Q: The target is a cold-shock DNA-binding domain protein from Gammaproteobacteria.

Target sequence: MHHGSVKWFNNAKGYGFIVSEDFNEDLFIHYSAINVEGYKTLKAGQAVTFDVEPGERGLHAIEINPISTEVNNKPPANENLLKEEPKKETQPA

Starting minibinder: SEAIEAMLEELFEEFGASPSLQRLVWQYADVEKDELEAKGLSEEEILRKVRREVKEFIREYLAANQ

Modelled complex:
């Protein structure tokens, strides 16, 4: 099992590349090798784990799993985030 | 097959593909070929589609590494 990050991924076409310290070359990924349910999308900088298997054209990245990003759990930018509701209207003018 | 190999070699020459890029292109081409075969496309249809997709793949790879 190896760790790497997505260098670039084309979500429309379903392919991209991983960089990893374990390898001196970029590794090809295809959405079919991504081990998640539902949307098989990645973004640049996404941390992943993966395995490799030898093939005729070199190592194949397989069993690709996005690592939970420490990411960004913030909700979408939302006005309610700033909702310190107006103070009570007990403020006379 | 041999037709796909010959086509890829033409593309590698056309774009001046490095050995690393050639390896990535082969991996992509194999996946695409297998998907198209599973759909029942003929060899000629597969060759035509893979050529188009590989050209696009190479262009995107080169742009991303600029």
């Amino acid at each position: 099992m190896h760790h790497g990050s997505v260098k670039w991924f084309n979500n429309a076409k379903g392919y991209g590349f991983i960089v990893s310290e374990d390898f001196n070359e970029d590794l090809f990924i295809h959405y079919s090798a991504i081990n998640v349910e539902g949307y098989k999308t990645l973004k640049a900088g996404q941390a992943v784990t993966f395995d490799v298997e030898p093939g005729e054209r070199g190592l194949h990245a397989i069993e690709i799993n996005p690592i939970s990003t420490e990411v960004n759990n913030k909700p979408p930018a939302n006005e309610n985030l700033l909702k310190e509701e107006p103070k009570k209207e007990t403020q006379p003018a | 097959s041999e037709a796909i190999e010959a086509m890829l070699e033409e593309l590698f020459e056309e774009f001046g593909a490095s050995p690393s890029l050639q390896r990535l292109v082969w991996q992509y081409a194999d996946v695409e070929k297998d998907e198209l075969e599973a759909k029942g496309l003929s060899e000629e249809e597969i060759l035509r589609k893979v050529r188009r997709e590989v050209k696009e793949f190479i262009r995107e790879y080169l742009a991303a590494n600029q």

A: All structures and binding effects here are computed predictions, not measurements.

Q: What does L24Y do in the binder's second helix?

A: Predicted affinity rises sharply, making this the current lead. Tyrosine keeps leucine's packing against target F17 and F28 and also reaches target D26, hydrogen bonding to its backbone. A ring with a polar tip plausibly suits this aromatic patch and its edge. Elsewhere, binder Y28 and E32 gain contact with target H30, and binder E35 with target Y31, while binder E53 loses target K13 and binder Y61 loses target D26.

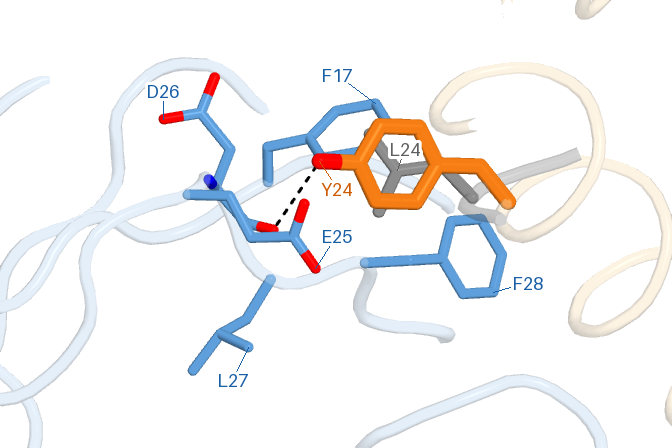
L24Y near target F17, D26 and F28, with the old side chain gray, the new one orange and target residues blue. The close-ups each come from a single predicted structure, whose polar contacts are dashed; only those that persist from model to model count as bonds in the text.

Q: And Y61H, in the third helix?

A: It ranks worse, so tyrosine stays. Either ring rests against target F17, leaving the loss unexplained by the contacts.

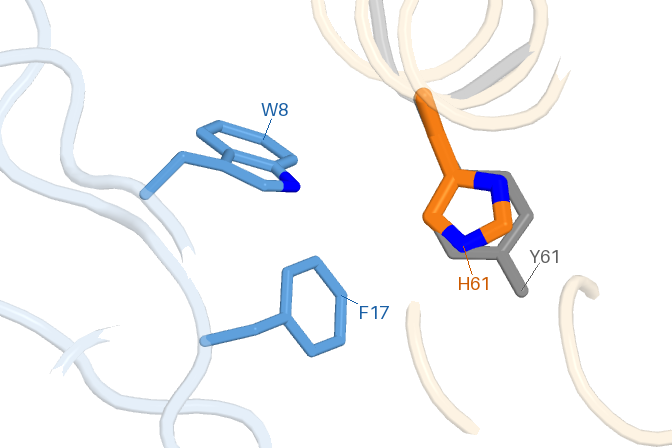
Y61H beside target W8 and F17.

Q: How does F57R fare in that helix?

A: The calculation strongly disfavors it. Binder F57 nestles against target Y15, F17 and F28, whereas the arginine candidate cannot be placed reliably. A flexible, charged side chain probably fits poorly among those rings.

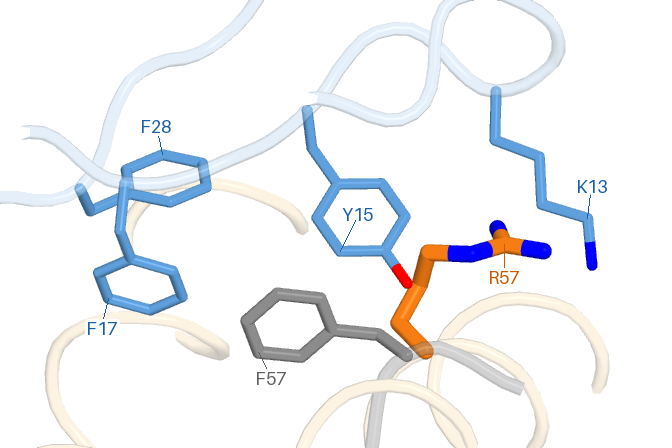
F57R with target K13, Y15, F17 and F28.

Q: What about Y28M, in the second helix?

A: That replacement is a predicted loss. Tyrosine touches target Y15, F28 and H30, while methionine retains only F28. A broad ring seems to cover this surface better than a slender chain.

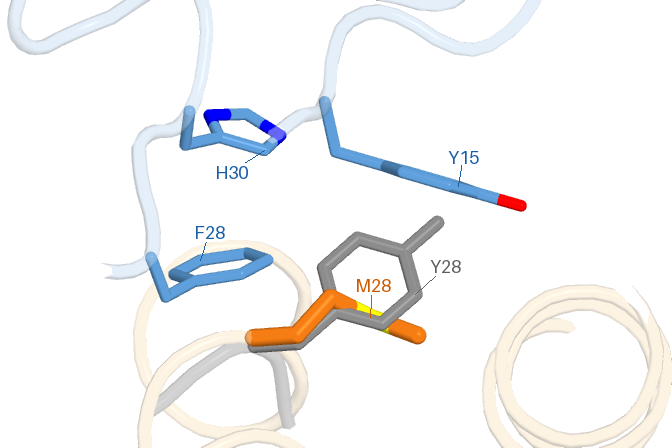
Y28M near target Y15, F28 and H30.

Q: Next door, what happens with Q27D?

A: Predicted affinity falls. Glutamine lies against target F28, R57 and H60 and hydrogen bonds to the target backbone at R57 and L59. Aspartate keeps the F28 contact and bonds to H60, but the backbone bonds disappear, probably because it is shorter and lacks glutamine's hydrogen bond donor.

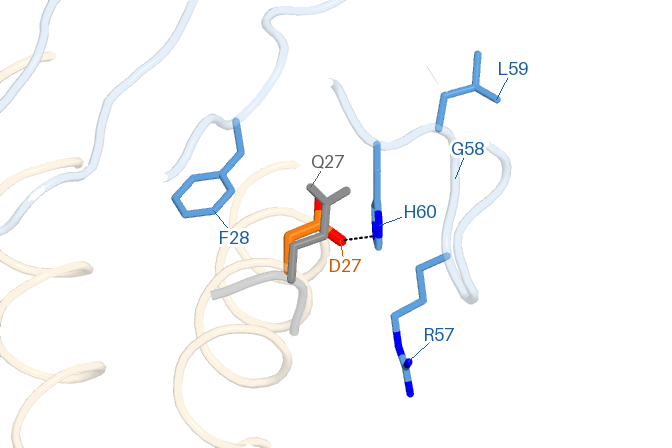
Q27D among target F28, R57, L59 and H60.

Q: How does E60Y, in the third helix, compare?

A: It is predicted to diminish binding. Glutamate sits against target W8, N10 and Y15, hydrogen bonding to N10 and Y15. Tyrosine still touches W8 and N10 but makes neither bond, suggesting that bulk cannot substitute for the carboxylate's polar fit.

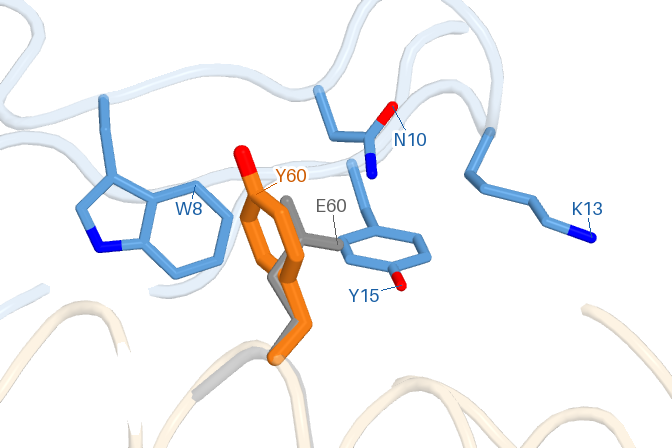
E60Y beside target W8, N10 and Y15.

Q: And E32S, in the second helix?

A: The ranking is essentially unchanged, and the current lead keeps glutamate. Serine gives up the hydrogen bond to target H30 and finds no lasting partner, while binder N65 loses its bond to target K7. Neither bond appears essential.

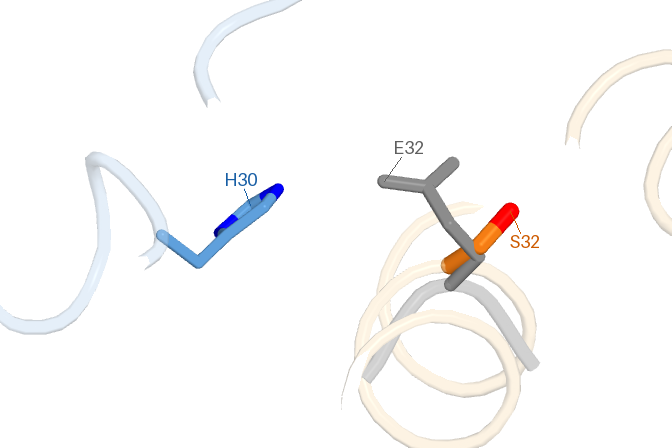
E32S near target H30.

Q: Suppose one candidate combines R23H and Y28I in the second helix with E56W in the third?

A: It ranks far worse. In the current lead, R23 forms a salt bridge with target E25 and touches target R57, Y28 meets target Y15, F28 and H30, and E56 pairs with target K13. The candidate has no dependable bound arrangement. Removing complementary charges along with a ring may explain that, but no single replacement can be blamed.

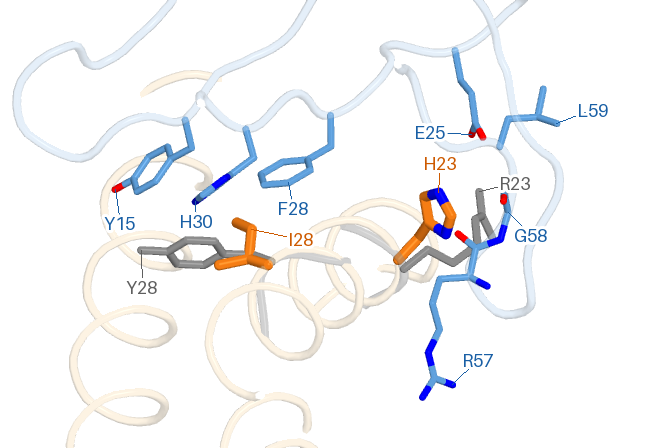
Y28I and R23H laid onto the earlier design's pose, near target Y15, E25, F28, H30 and R57.

Q: What about Y24F, W26K and F57V together, across the same helices?

A: The predicted loss is large. Binder position 24 sheds the hydroxyl suited to bonding with target D26, position 26 the ring against target R57, and position 57 the ring against target Y15, F17 and F28. The new placement is too uncertain to assign contacts. Weakened aromatic packing is a plausible cause, though the effects cannot be separated.

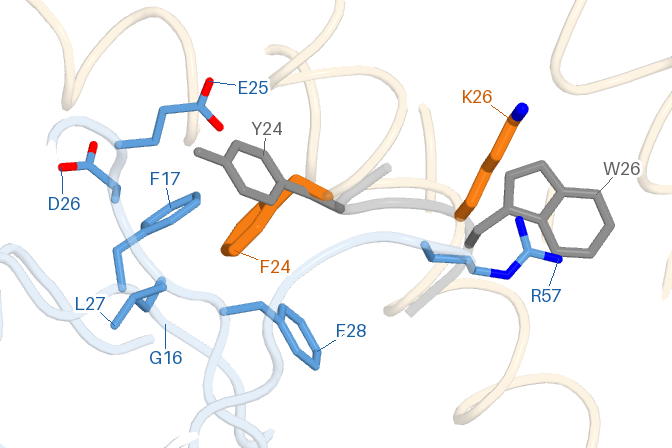
Y24F and W26K with target F17, D26, F28 and R57.

Q: How about V31H in the second helix, with E43P and A64H in the third?

A: This candidate is favored by the calculation and becomes the current lead. Binder H31 touches target H30 as valine does, and binder H64 touches target W8 as alanine does. Position 43 has no stable target contact either way. Binder E53 regains its salt bridge with target K13, while binder E32 loses its bond to target H30. The histidines may offer more packing surface, but credit belongs to the whole set.

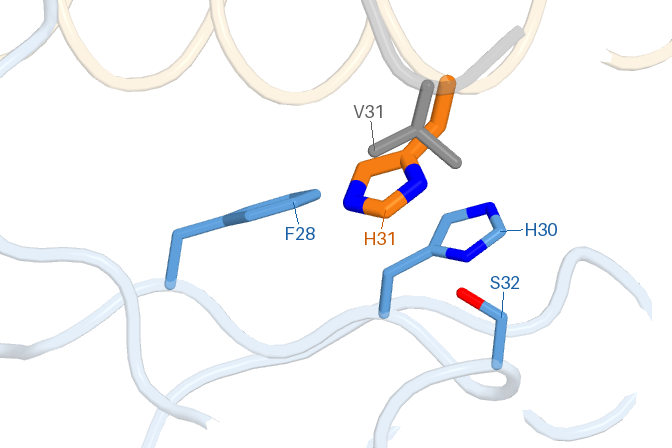
V31H near target F28, H30 and S32.

Q: What does E2M do in the first helix?

A: It is predicted to boost binding, and joins the current lead. Neither glutamate nor methionine consistently touches the target, so the contacts do not explain the gain.

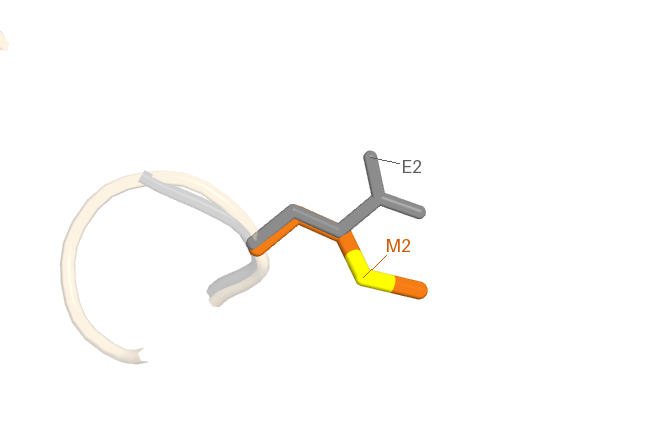
E2M with the old binder laid onto the new pose and no target residue close enough to draw.

Q: And F57Y, in the third helix?

A: Predicted affinity falls steeply, so phenylalanine stays. Its packing against target Y15, F17 and F28 gives way to a complex with no trustworthy geometry, although only a hydroxyl is added. Together with F57R, this suggests a snug site intolerant of extra length or polarity.

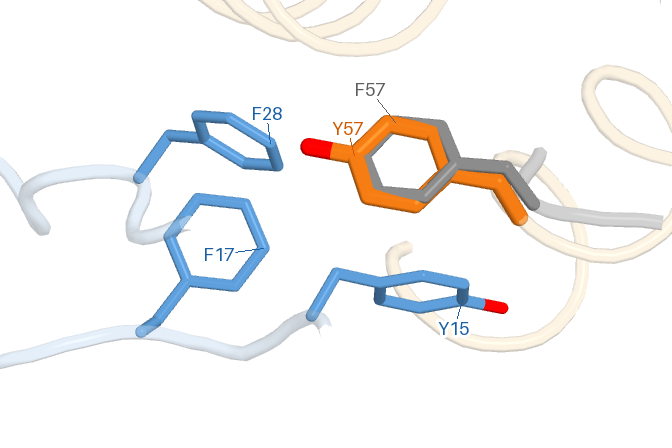
F57Y among target Y15, F17 and F28.

Q: How does H31Y fare in the second helix?

A: It ranks about level and is not carried forward. Tyrosine keeps histidine's contact with target H30 and adds target F28, so an extra contact need not bring a predicted gain.

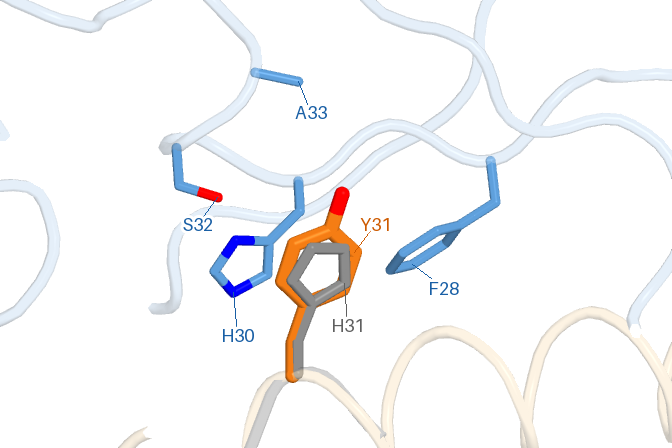
H31Y beside target F28, H30 and S32.

Q: What about Y28F, a turn away?

A: Predicted affinity holds about steady, and the current lead keeps tyrosine. In this background both residues lie against target Y15 and F28. Given the methionine result, the ring seems to matter more than the hydroxyl.

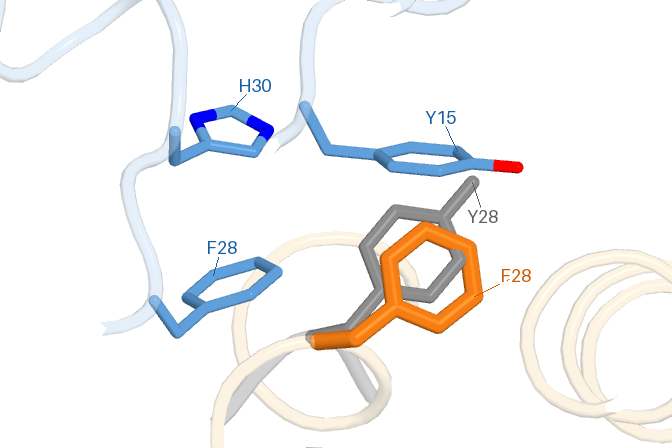
Y28F with target Y15, F28 and H30.

Q: What happens with E60N, in the third helix?

A: The calculation disfavors it. Asparagine still hydrogen bonds to target Y15, but loses glutamate's bond to target N10 and its packing against target W8, N10 and Y15. Binder N65 also loses target K7. With tyrosine disfavored too, glutamate's reach and charge appear well matched here.

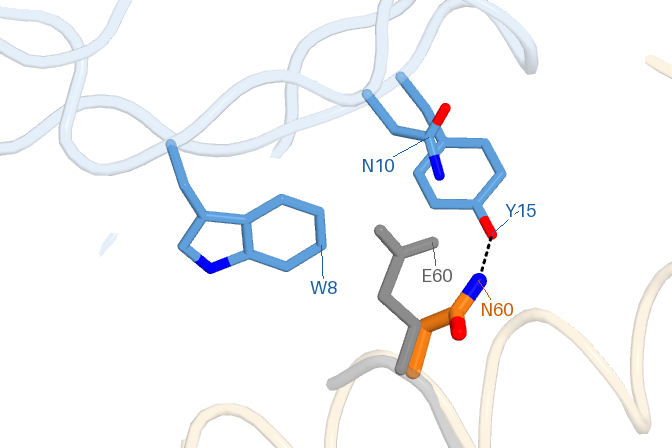
E60N near target W8, N10 and Y15.

Q: And E10R in the first helix, with W26Y and H31Y in the second?

A: There is little predicted change, so the current lead stands. Binder position 10 still has no regular target partner, binder Y26 meets target R57 as tryptophan does, and binder Y31 again touches target F28 as well as H30. Binder E5 gains a salt bridge with target R57, while binder N65 loses its bond to target K7. These effects may be small or may cancel.

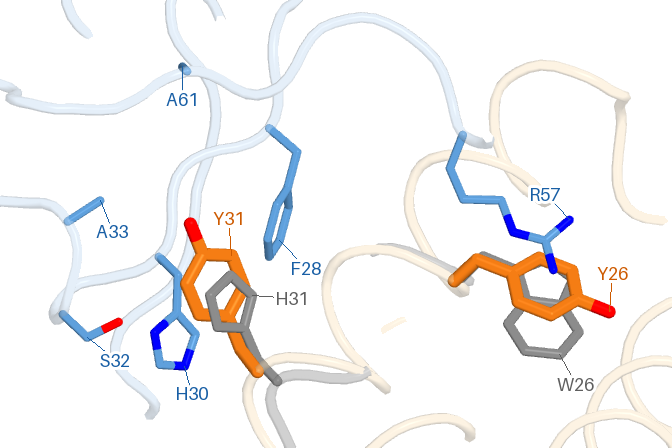
H31Y and W26Y near target F28, H30 and R57.

Q: Which design ranks best overall?

A: The one carrying E2M, L24Y, V31H, E43P and A64H. It ranks far better than the start, and its interface is predicted with confidence.

Final sequence: SMAIEAMLEELFEEFGASPSLQRYVWQYADHEKDELEAKGLSPEEILRKVRREVKEFIREYLAHNQ

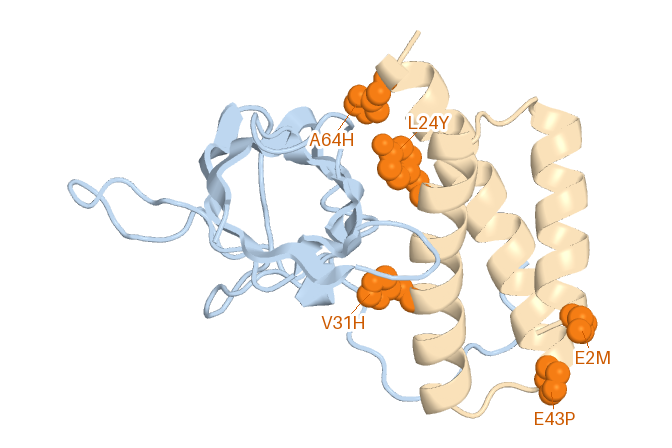
The whole final complex, with the target pale blue, the binder pale orange and side chains that differ from the start as orange spheres.

Q: What does this target want from a binder?

A: The predictions favor aromatic rings from the second and third helices covering target Y15, F17 and F28. On the binder, that means phenylalanine at 57, tyrosine at 24 where it also bonds to the target backbone, tyrosine or phenylalanine at 28, and tyrosine over histidine at 61.

Around that core, they favor polar side chains with enough reach: binder Q27 for the backbone of target R57 and L59, and binder E60 for target N10 and Y15. Binder R23, D30 and E56 complement the charges of target E25, R57 and K13, though their individual value is untested. Histidines at 31 and 64 are favored as a set with P43, and M2 is favored for no evident reason.

The calculations argue against arginine or tyrosine at binder position 57 above all, and also against giving up the ring at 28 or the hydrogen bonds made by binder Q27 and E60.